# Editing a nanobody against a Fusibacter phosphoesterase

The edge of a β-sheet poses a chemical problem for a binder. Its backbone offers hydrogen bonds only to a chain that lines up correctly, while the side chains around it mix greasy surfaces with charges that are costly to strip of water. The site here, on a phosphoesterase from Fusibacter, combines such strands with acidic loops. Every structure and every effect on binding described below is computed, not measured.

The target sequence, which may be one domain of the protein: MKICVLSDTHGHISHIKDRLIHLDQEVDAFWFLGDYAKDGKLLKKFLKKEIYIVKGNCDLHALEPEDQILVVEGKRVLLTHGHRYNVKNTLTTIYLKAKSSEVDLVCFGHTHMALNVKEEGIVLFNPGSPTSPRGHVRPSMGIIIIREESVLCEHIWL

The starting nanobody (VHH): QVQLVESGGGLVQAGDSLRLSCAASGRDISSLLMAWFRQAPGKEREFVAAIIWRGGPTYYADSVRGRFTISKDNAKNTVNLRMNSLKSEDTAIYYCAASTNGSGIILLTGDSYDYWGQGTQVTVSS

Residues are numbered sequentially along each chain, not by an antibody scheme, and all edits are to the binder.

At the start, the binder's CDR3 loop runs along a target strand, with Ile106 and Leu108 pairing backbone to backbone with the target's Val71 and Ile69. The binder's Ile105 rests on the target's Met1, Tyr52, Leu70 and Val72. From CDR2, Tyr59 lies against the target's Val71 and hydrogen-bonds to its Arg76. Each variant is built on the running best, initially this design, and compared with it.

## 1. S103F/L107W

S103F/L107W is a far poorer predicted binder than the starting design. In CDR3, Ser103 donates or accepts a hydrogen bond at the target's Tyr52, whereas Phe103 only grazes that ring. Trp107 keeps the leucine's contact with Tyr52 and spreads onto the target's Gln68 and Leu70. The added contact apparently fails to repay the lost hydrogen bond or the cost of fitting larger rings.

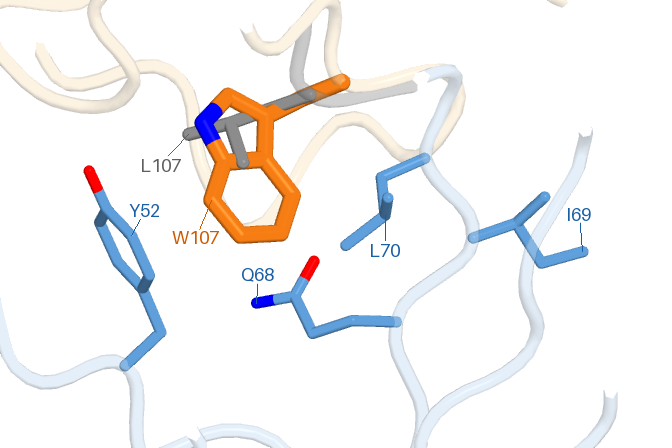
L107W beside the target's Tyr52, Gln68, Ile69 and Leu70, with the old side chain gray, the new one orange and target residues blue. In every panel, a dashed line is a polar contact in that particular model; the description keeps to bonds found in a majority of the models.

## 2. G102T/L107R

With G102T/L107R, the modelled interaction gets stronger. Arg107 still lies on the target's Tyr52, but also touches Leu70, hydrogen-bonds to Gln68 and forms a salt bridge with Glu50. Arginine plausibly suits this spot because its hydrocarbon stem can cover a ring while its charged tip reaches an acid.

Where Gly102 hardly meets the target's Glu50, Thr102 bonds to it through the backbone, and the binder's Ser103 now engages it too. The binder's Ser112 loses its hydrogen bond to Gln68. Both edits are carried forward, their separate contributions unknown.

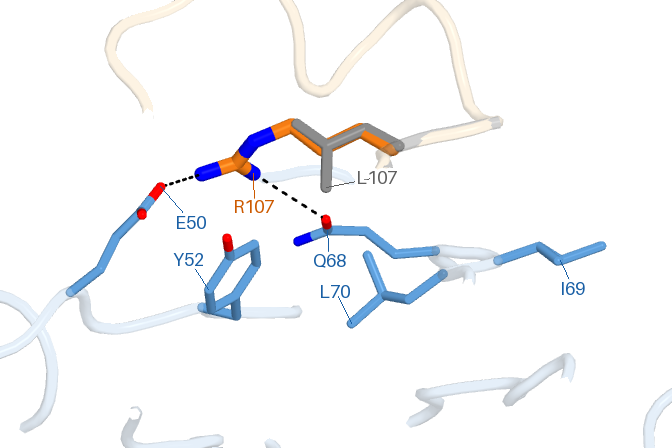
L107R among the target's Glu50, Tyr52, Gln68, Ile69 and Leu70.

## 3. Y59W/I106M/R107K

Y59W/I106M/R107K underperforms the running best by a wide margin in silico, and the binder shifts on the target. Lys107 retains only the contact with the target's Tyr52, so a positive charge does not by itself secure the salt bridge to Glu50. Trp59 stays on the target's Val71 but lacks the hydroxyl for bonding to Arg76. Met106 preserves the backbone pairing and adds side-chain contact with Val71. The lost polar links are likely reasons for the drop.

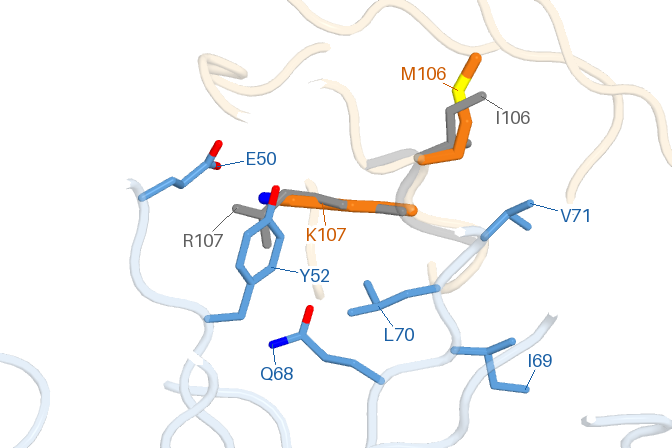
R107K and I106M with the target's Glu50, Tyr52, Gln68, Ile69, Leu70 and Val71.

## 4. Y59W/S103K/I105W

Y59W/S103K/I105W scores far below the running best. No reliable binding arrangement emerges, so only the old contacts can be read. Tyr59 and Ser103 supply hydroxyls that bond to the target, and Ile105 sits among its Met1, Trp31, Tyr52, Leu70 and Val72. Tryptophan may be too large for that hydrophobic patch, though any of the edits could be responsible.

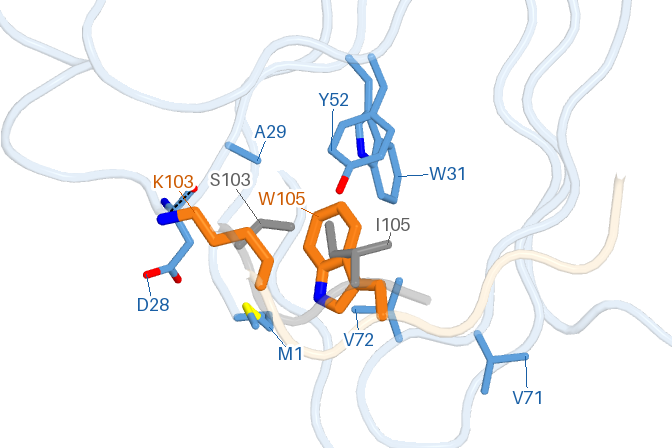
I105W and S103K near the target's Met1, Asp28, Ala29, Trp31, Tyr52, Val71 and Val72.

## 5. I105L/S112K

The modelled interaction becomes much weaker with I105L/S112K, and the binder's placement is uncertain. Leucine matches isoleucine in size but branches one carbon farther out, which could spoil the fit around the target's Leu70 and Val72. Alternatively, a long charged lysine may not fit where the small Ser112, late in CDR3, rests on the target's Gln68.

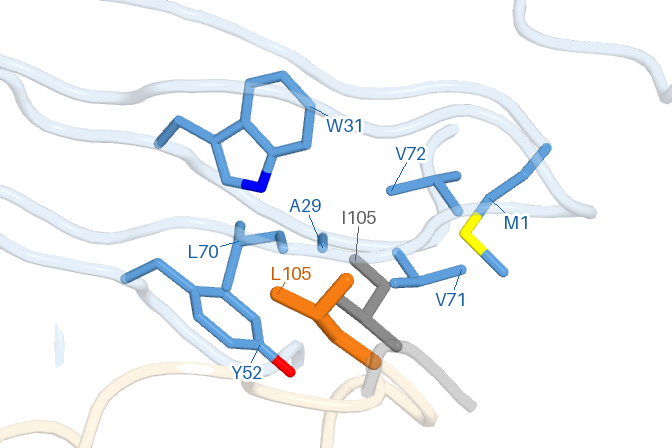
I105L, laid onto the earlier design's pose, with the target's Met1, Ala29, Trp31, Tyr52, Leu70, Val71 and Val72.

## 6. T102L/I106L/T109K

T102L/I106L/T109K yields a much poorer predicted binder, with no dependable model of the complex. In the running best, Thr102 bonds to the target's Glu50, Ile106 pairs with Val71, and Thr109 bonds to the backbone of Ile69. All three binder residues are β-branched, a shape that favors extended backbone, and none of the replacements is. Losing that bias may unsettle the loop.

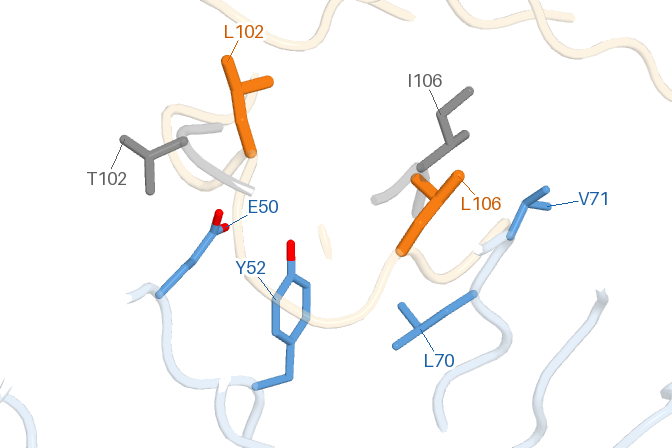
I106L and T102L, laid onto the earlier design's pose, near the target's Glu50, Tyr52, Leu70 and Val71.

## 7. N101D/L108R/T109L

In silico, N101D/L108R/T109L badly underperforms the running best. The complex is too uncertain to show new contacts, but each edit carries a chemical risk. Asp101 brings an acid near the target's Glu50, which Asn101 only brushes. Arg108 puts a charge where leucine covers the target's Ile69 and Val71. Leu109 has no hydroxyl to offer the backbone of Ile69.

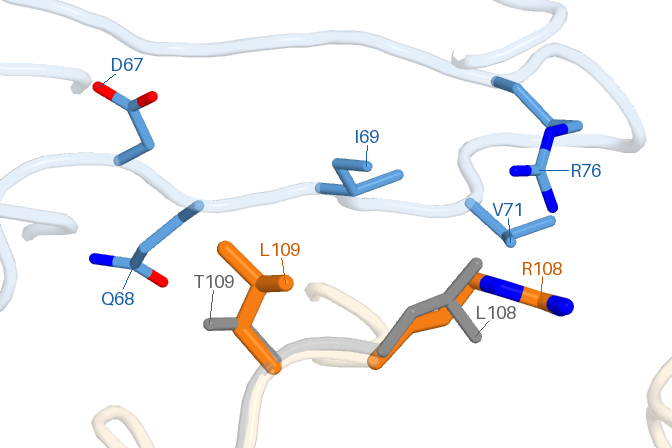
L108R and T109L, laid onto the earlier design's pose, with the target's Asp67, Gln68, Ile69, Val71 and Arg76.

## 8. T100P/N101T/S103T

T100P/N101T/S103T outperforms the running best in silico. Thr101 gains a hydrogen bond to the target's Glu50. Thr103 gives up the serine's hydrogen bonds to that acid but still leans on it and still bonds to the target's Tyr52. Pro100, like the threonine before it, scarcely reaches the target.

Elsewhere, the binder's Ile105 loses touch with the target's Trp31, and Arg107 loses its bond to Gln68. The contacts alone therefore do not explain the gain; proline and the branched threonines may stiffen the loop in a useful shape. All three edits join the running best.

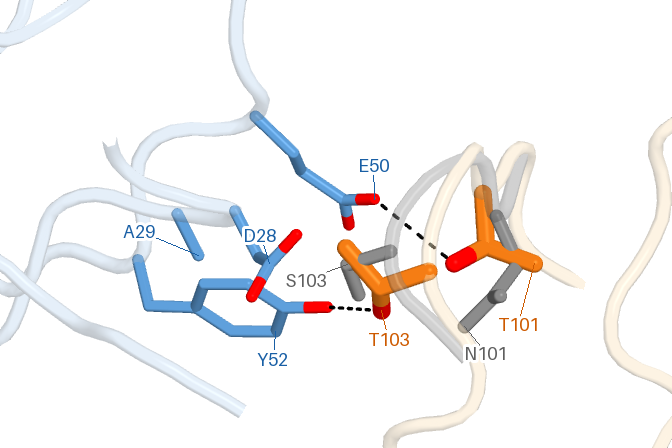
S103T and N101T beside the target's Asp28, Ala29, Glu50 and Tyr52.

## 9. T101H/I105V

T101H/I105V makes the modelled interaction far weaker. His101 loses the threonine's hydrogen bond to the target's Glu50 and finds no lasting replacement, while the binder's Thr103 slips off the same acid. Val105 touches the same target residues as isoleucine, although with one carbon fewer it may fill the patch less well. Either loosening could matter.

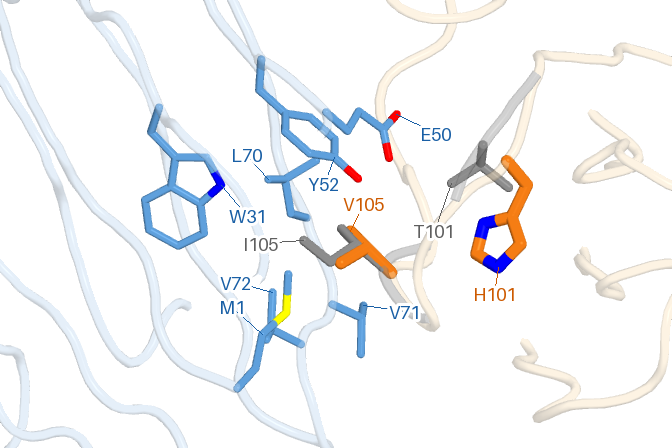
I105V and T101H with the target's Met1, Trp31, Glu50, Tyr52, Leu70, Val71 and Val72.

## 10. Y59R/L108V/D111E

Y59R/L108V/D111E scores below the running best. Arg59 still lies on the target's Val71, but replaces a hydrogen bond to Arg76 with a nearby like charge, which should repel. The shorter Val108 keeps its backbone pairing and contact with the target's Ile69, yet no longer reaches Val71. Glu111, like the aspartate, only skims the target's Pro65, so the other edits are the likelier causes.

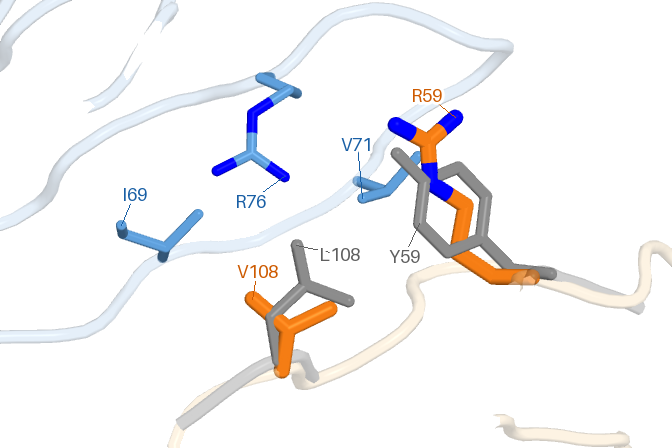
L108V and Y59R near the target's Ile69, Val71 and Arg76.

## 11. L32Y/D111E/S112T

L32Y/D111E/S112T leaves the modelled interaction essentially unchanged, and the running best stays as it is. Position 32, in CDR1, has no steady target contact as either residue. Glu111 and Thr112 both settle against the target's Pro65, and Thr112 keeps the serine's contact with Gln68. Extra contact at this rim seems to be worth little.

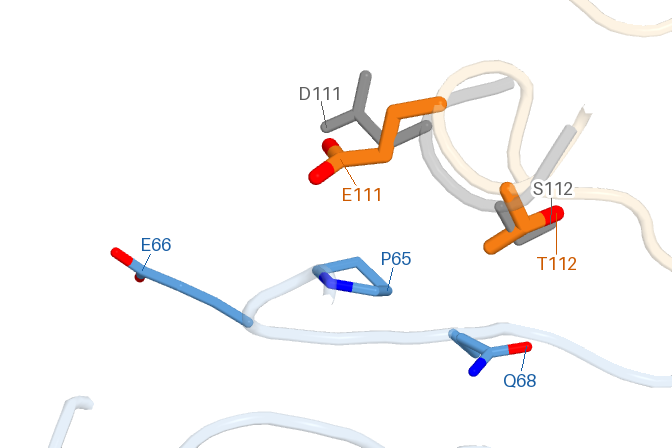
S112T and D111E beside the target's Pro65, Glu66 and Gln68.

## 12. P100N/L108W

P100N/L108W is a much poorer predicted binder, and no trustworthy placement is found. Leu108 both pairs with the target's Ile69 and covers Ile69 and Val71, so a bulky indole there could pry the strands apart. Pro100 has little contact to lose, but replacing it may relax the loop.

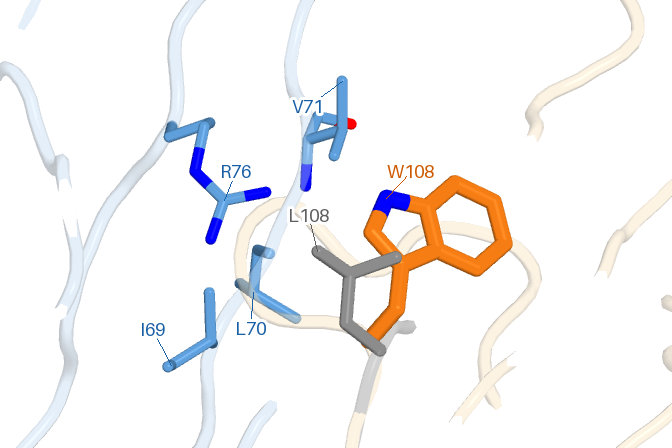
L108W, laid onto the earlier design's pose, with the target's Ile69, Leu70, Val71 and Arg76.

## 13. T102K/T103K

With T102K/T103K, the design underperforms the running best in silico. In the running best, Thr102 bonds to the target's Glu50 through both backbone and side chain. Lys102 keeps only the backbone link and reaches to the backbone of the target's Lys48. Lys103 abandons Glu50 and Tyr52 for a salt bridge with the target's Asp28. These new links, made by flexible side chains, seem a poor trade for short hydroxyl bonds.

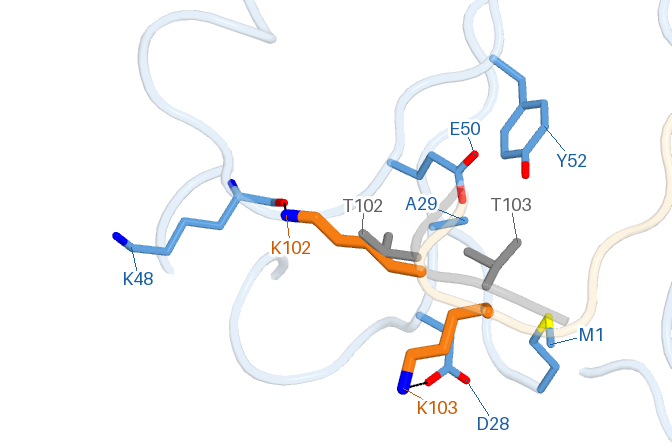
T103K and T102K with the target's Met1, Asp28, Ala29, Lys48, Glu50 and Tyr52.

## 14. S99V/T102N/R107P

The modelled interaction weakens with S99V/T102N/R107P. Pro107 touches the target's Leu70 but forfeits arginine's salt bridge to Glu50 and its cover of Tyr52. Asn102 keeps the backbone bond to Glu50 without the side-chain one, and position 99 makes no steady contact before or after. The binder's Ser112 regains a hydrogen bond to the target's Gln68, but the weaker hold on Glu50 probably counts for more.

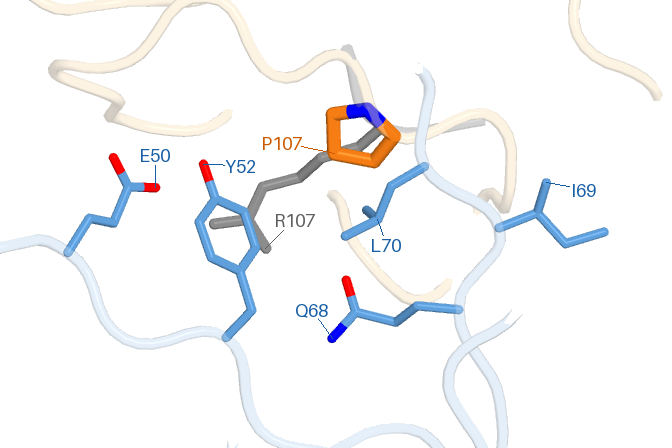
R107P among the target's Glu50, Tyr52, Gln68, Ile69 and Leu70.

## 15. T102R/R107H

T102R/R107H is a poorer predicted binder than the running best. His107 preserves contact with the target's Tyr52 and Leu70 and bonds to Gln68, but makes no salt bridge. Arg102 does not restore one: it leans on the target's Glu50, keeps the backbone bond to it and reaches the backbone of Lys48. The binder's Thr101 also lets go of Glu50. Where the arginine sits appears to matter more than the loop's net charge.

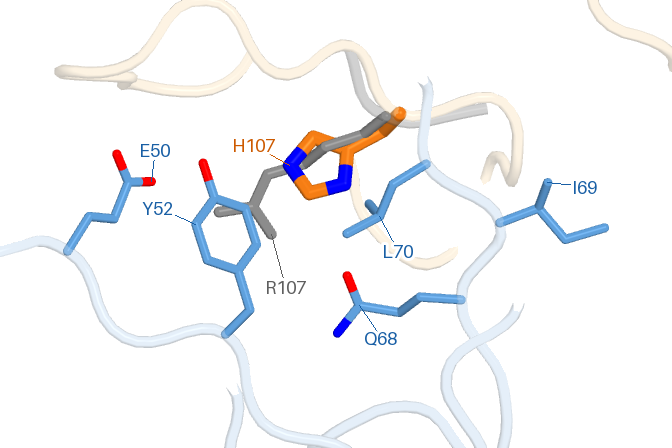
R107H with the target's Glu50, Tyr52, Gln68, Ile69 and Leu70.

## 16. P100N/T101R/T109L

P100N/T101R/T109L scores well below the running best, by a large margin. Arg101 forms a salt bridge with the target's Glu50 but also approaches the positive Lys44. Leu109 lies across the target's Asp67, Gln68 and Ile69, losing threonine's hydrogen bond to the Ile69 backbone. Asn100 makes no steady contact. Repulsion, an unsatisfied backbone group and a looser loop could each offset the new salt bridge.

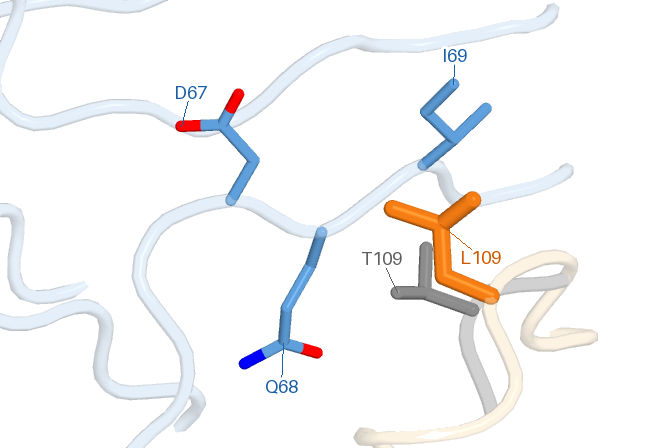
T109L beside the target's Asp67, Gln68 and Ile69.

## 17. I105F/R107Y/L108V

I105F/R107Y/L108V greatly weakens the modelled interaction, leaving no credible bound arrangement. Phe105 brings a rigid ring to the target patch that isoleucine occupies, Tyr107 cannot form a salt bridge with the target's Glu50, and Val108 shortens the side chain covering Ile69 and Val71. With so much of the core altered together, the loss cannot be assigned to one edit.

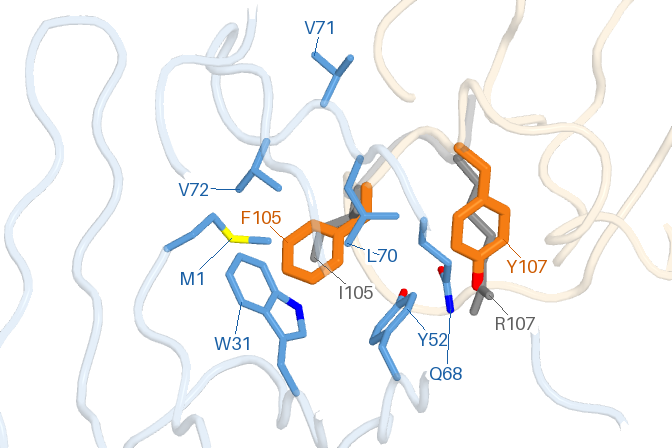
I105F and R107Y with the target's Met1, Trp31, Tyr52, Gln68, Leu70, Val71 and Val72.

## 18. W53G/D111E

W53G/D111E scores about level with the running best and is not carried forward. Neither tryptophan nor glycine at CDR2 position 53 holds a steady target contact, and Glu111 merely brushes the target's Pro65, as aspartate does. Even a drastic size change seems tolerable away from the interface, though its effect on nanobody stability is a separate question.

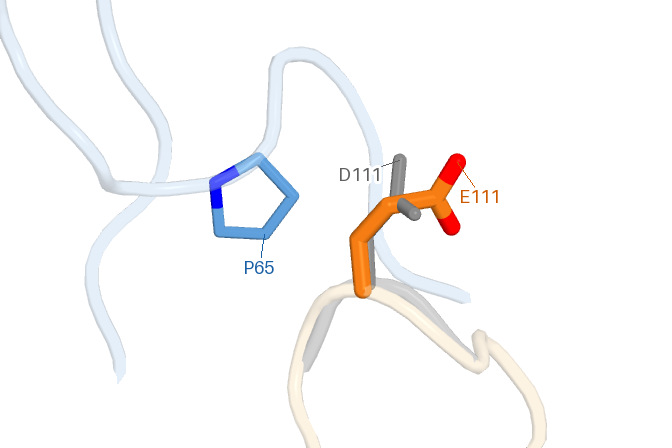
D111E beside the target's Pro65.

## The final design and what the target favors

The overall best is variant 8, which carries T100P/N101T/G102T/S103T/L107R. It is a far better predicted binder than the starting design, and its interface is modelled with confidence.

Its sequence: QVQLVESGGGLVQAGDSLRLSCAASGRDISSLLMAWFRQAPGKEREFVAAIIWRGGPTYYADSVRGRFTISKDNAKNTVNLRMNSLKSEDTAIYYCAASPTTTGIIRLTGDSYDYWGQGTQVTVSS

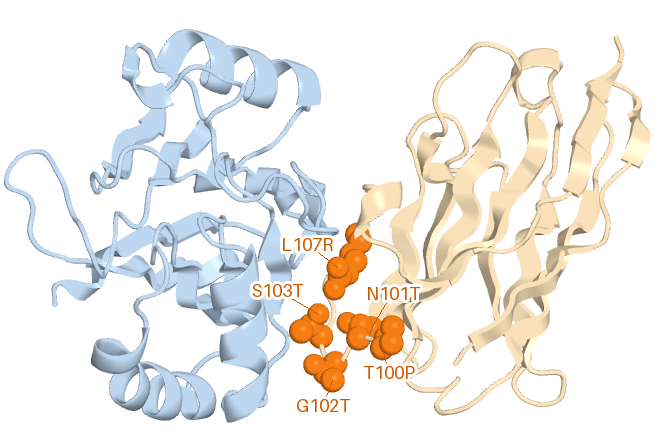
The whole final complex, with the target pale blue, the binder pale orange and side chains that differ from the start as orange spheres.

The predictions favor a CDR3 that extends the target's sheet, with Ile106 and Leu108 pairing with the target's Val71 and Ile69, and a hydroxyl at binder position 109 bonding to the Ile69 backbone. They favor medium-sized aliphatic side chains in this core: isoleucine at 105 for the target's Met1, Tyr52, Leu70 and Val72, and leucine at 108 for its Ile69 and Val71.

Around the target's Glu50 and Tyr52, the preferred arrangement is short hydroxyl side chains at binder positions 101 to 103, preceded by proline, with arginine at 107 supplying both charge and nonpolar contact. Tyrosine at 59 suits the target's Val71 and Arg76. Binder positions 32, 53 and 111 appear permissive, and a conservative change at 112 is tolerated.

The predictions argue against aromatic bulk at binder positions 105, 107 and 108, against trading the threonines for long or greasy side chains, and against positive charge near the target's Arg76 or Lys44. Because every variant combines edits, these preferences are inferences from recurring patterns and not measured effects of single residues.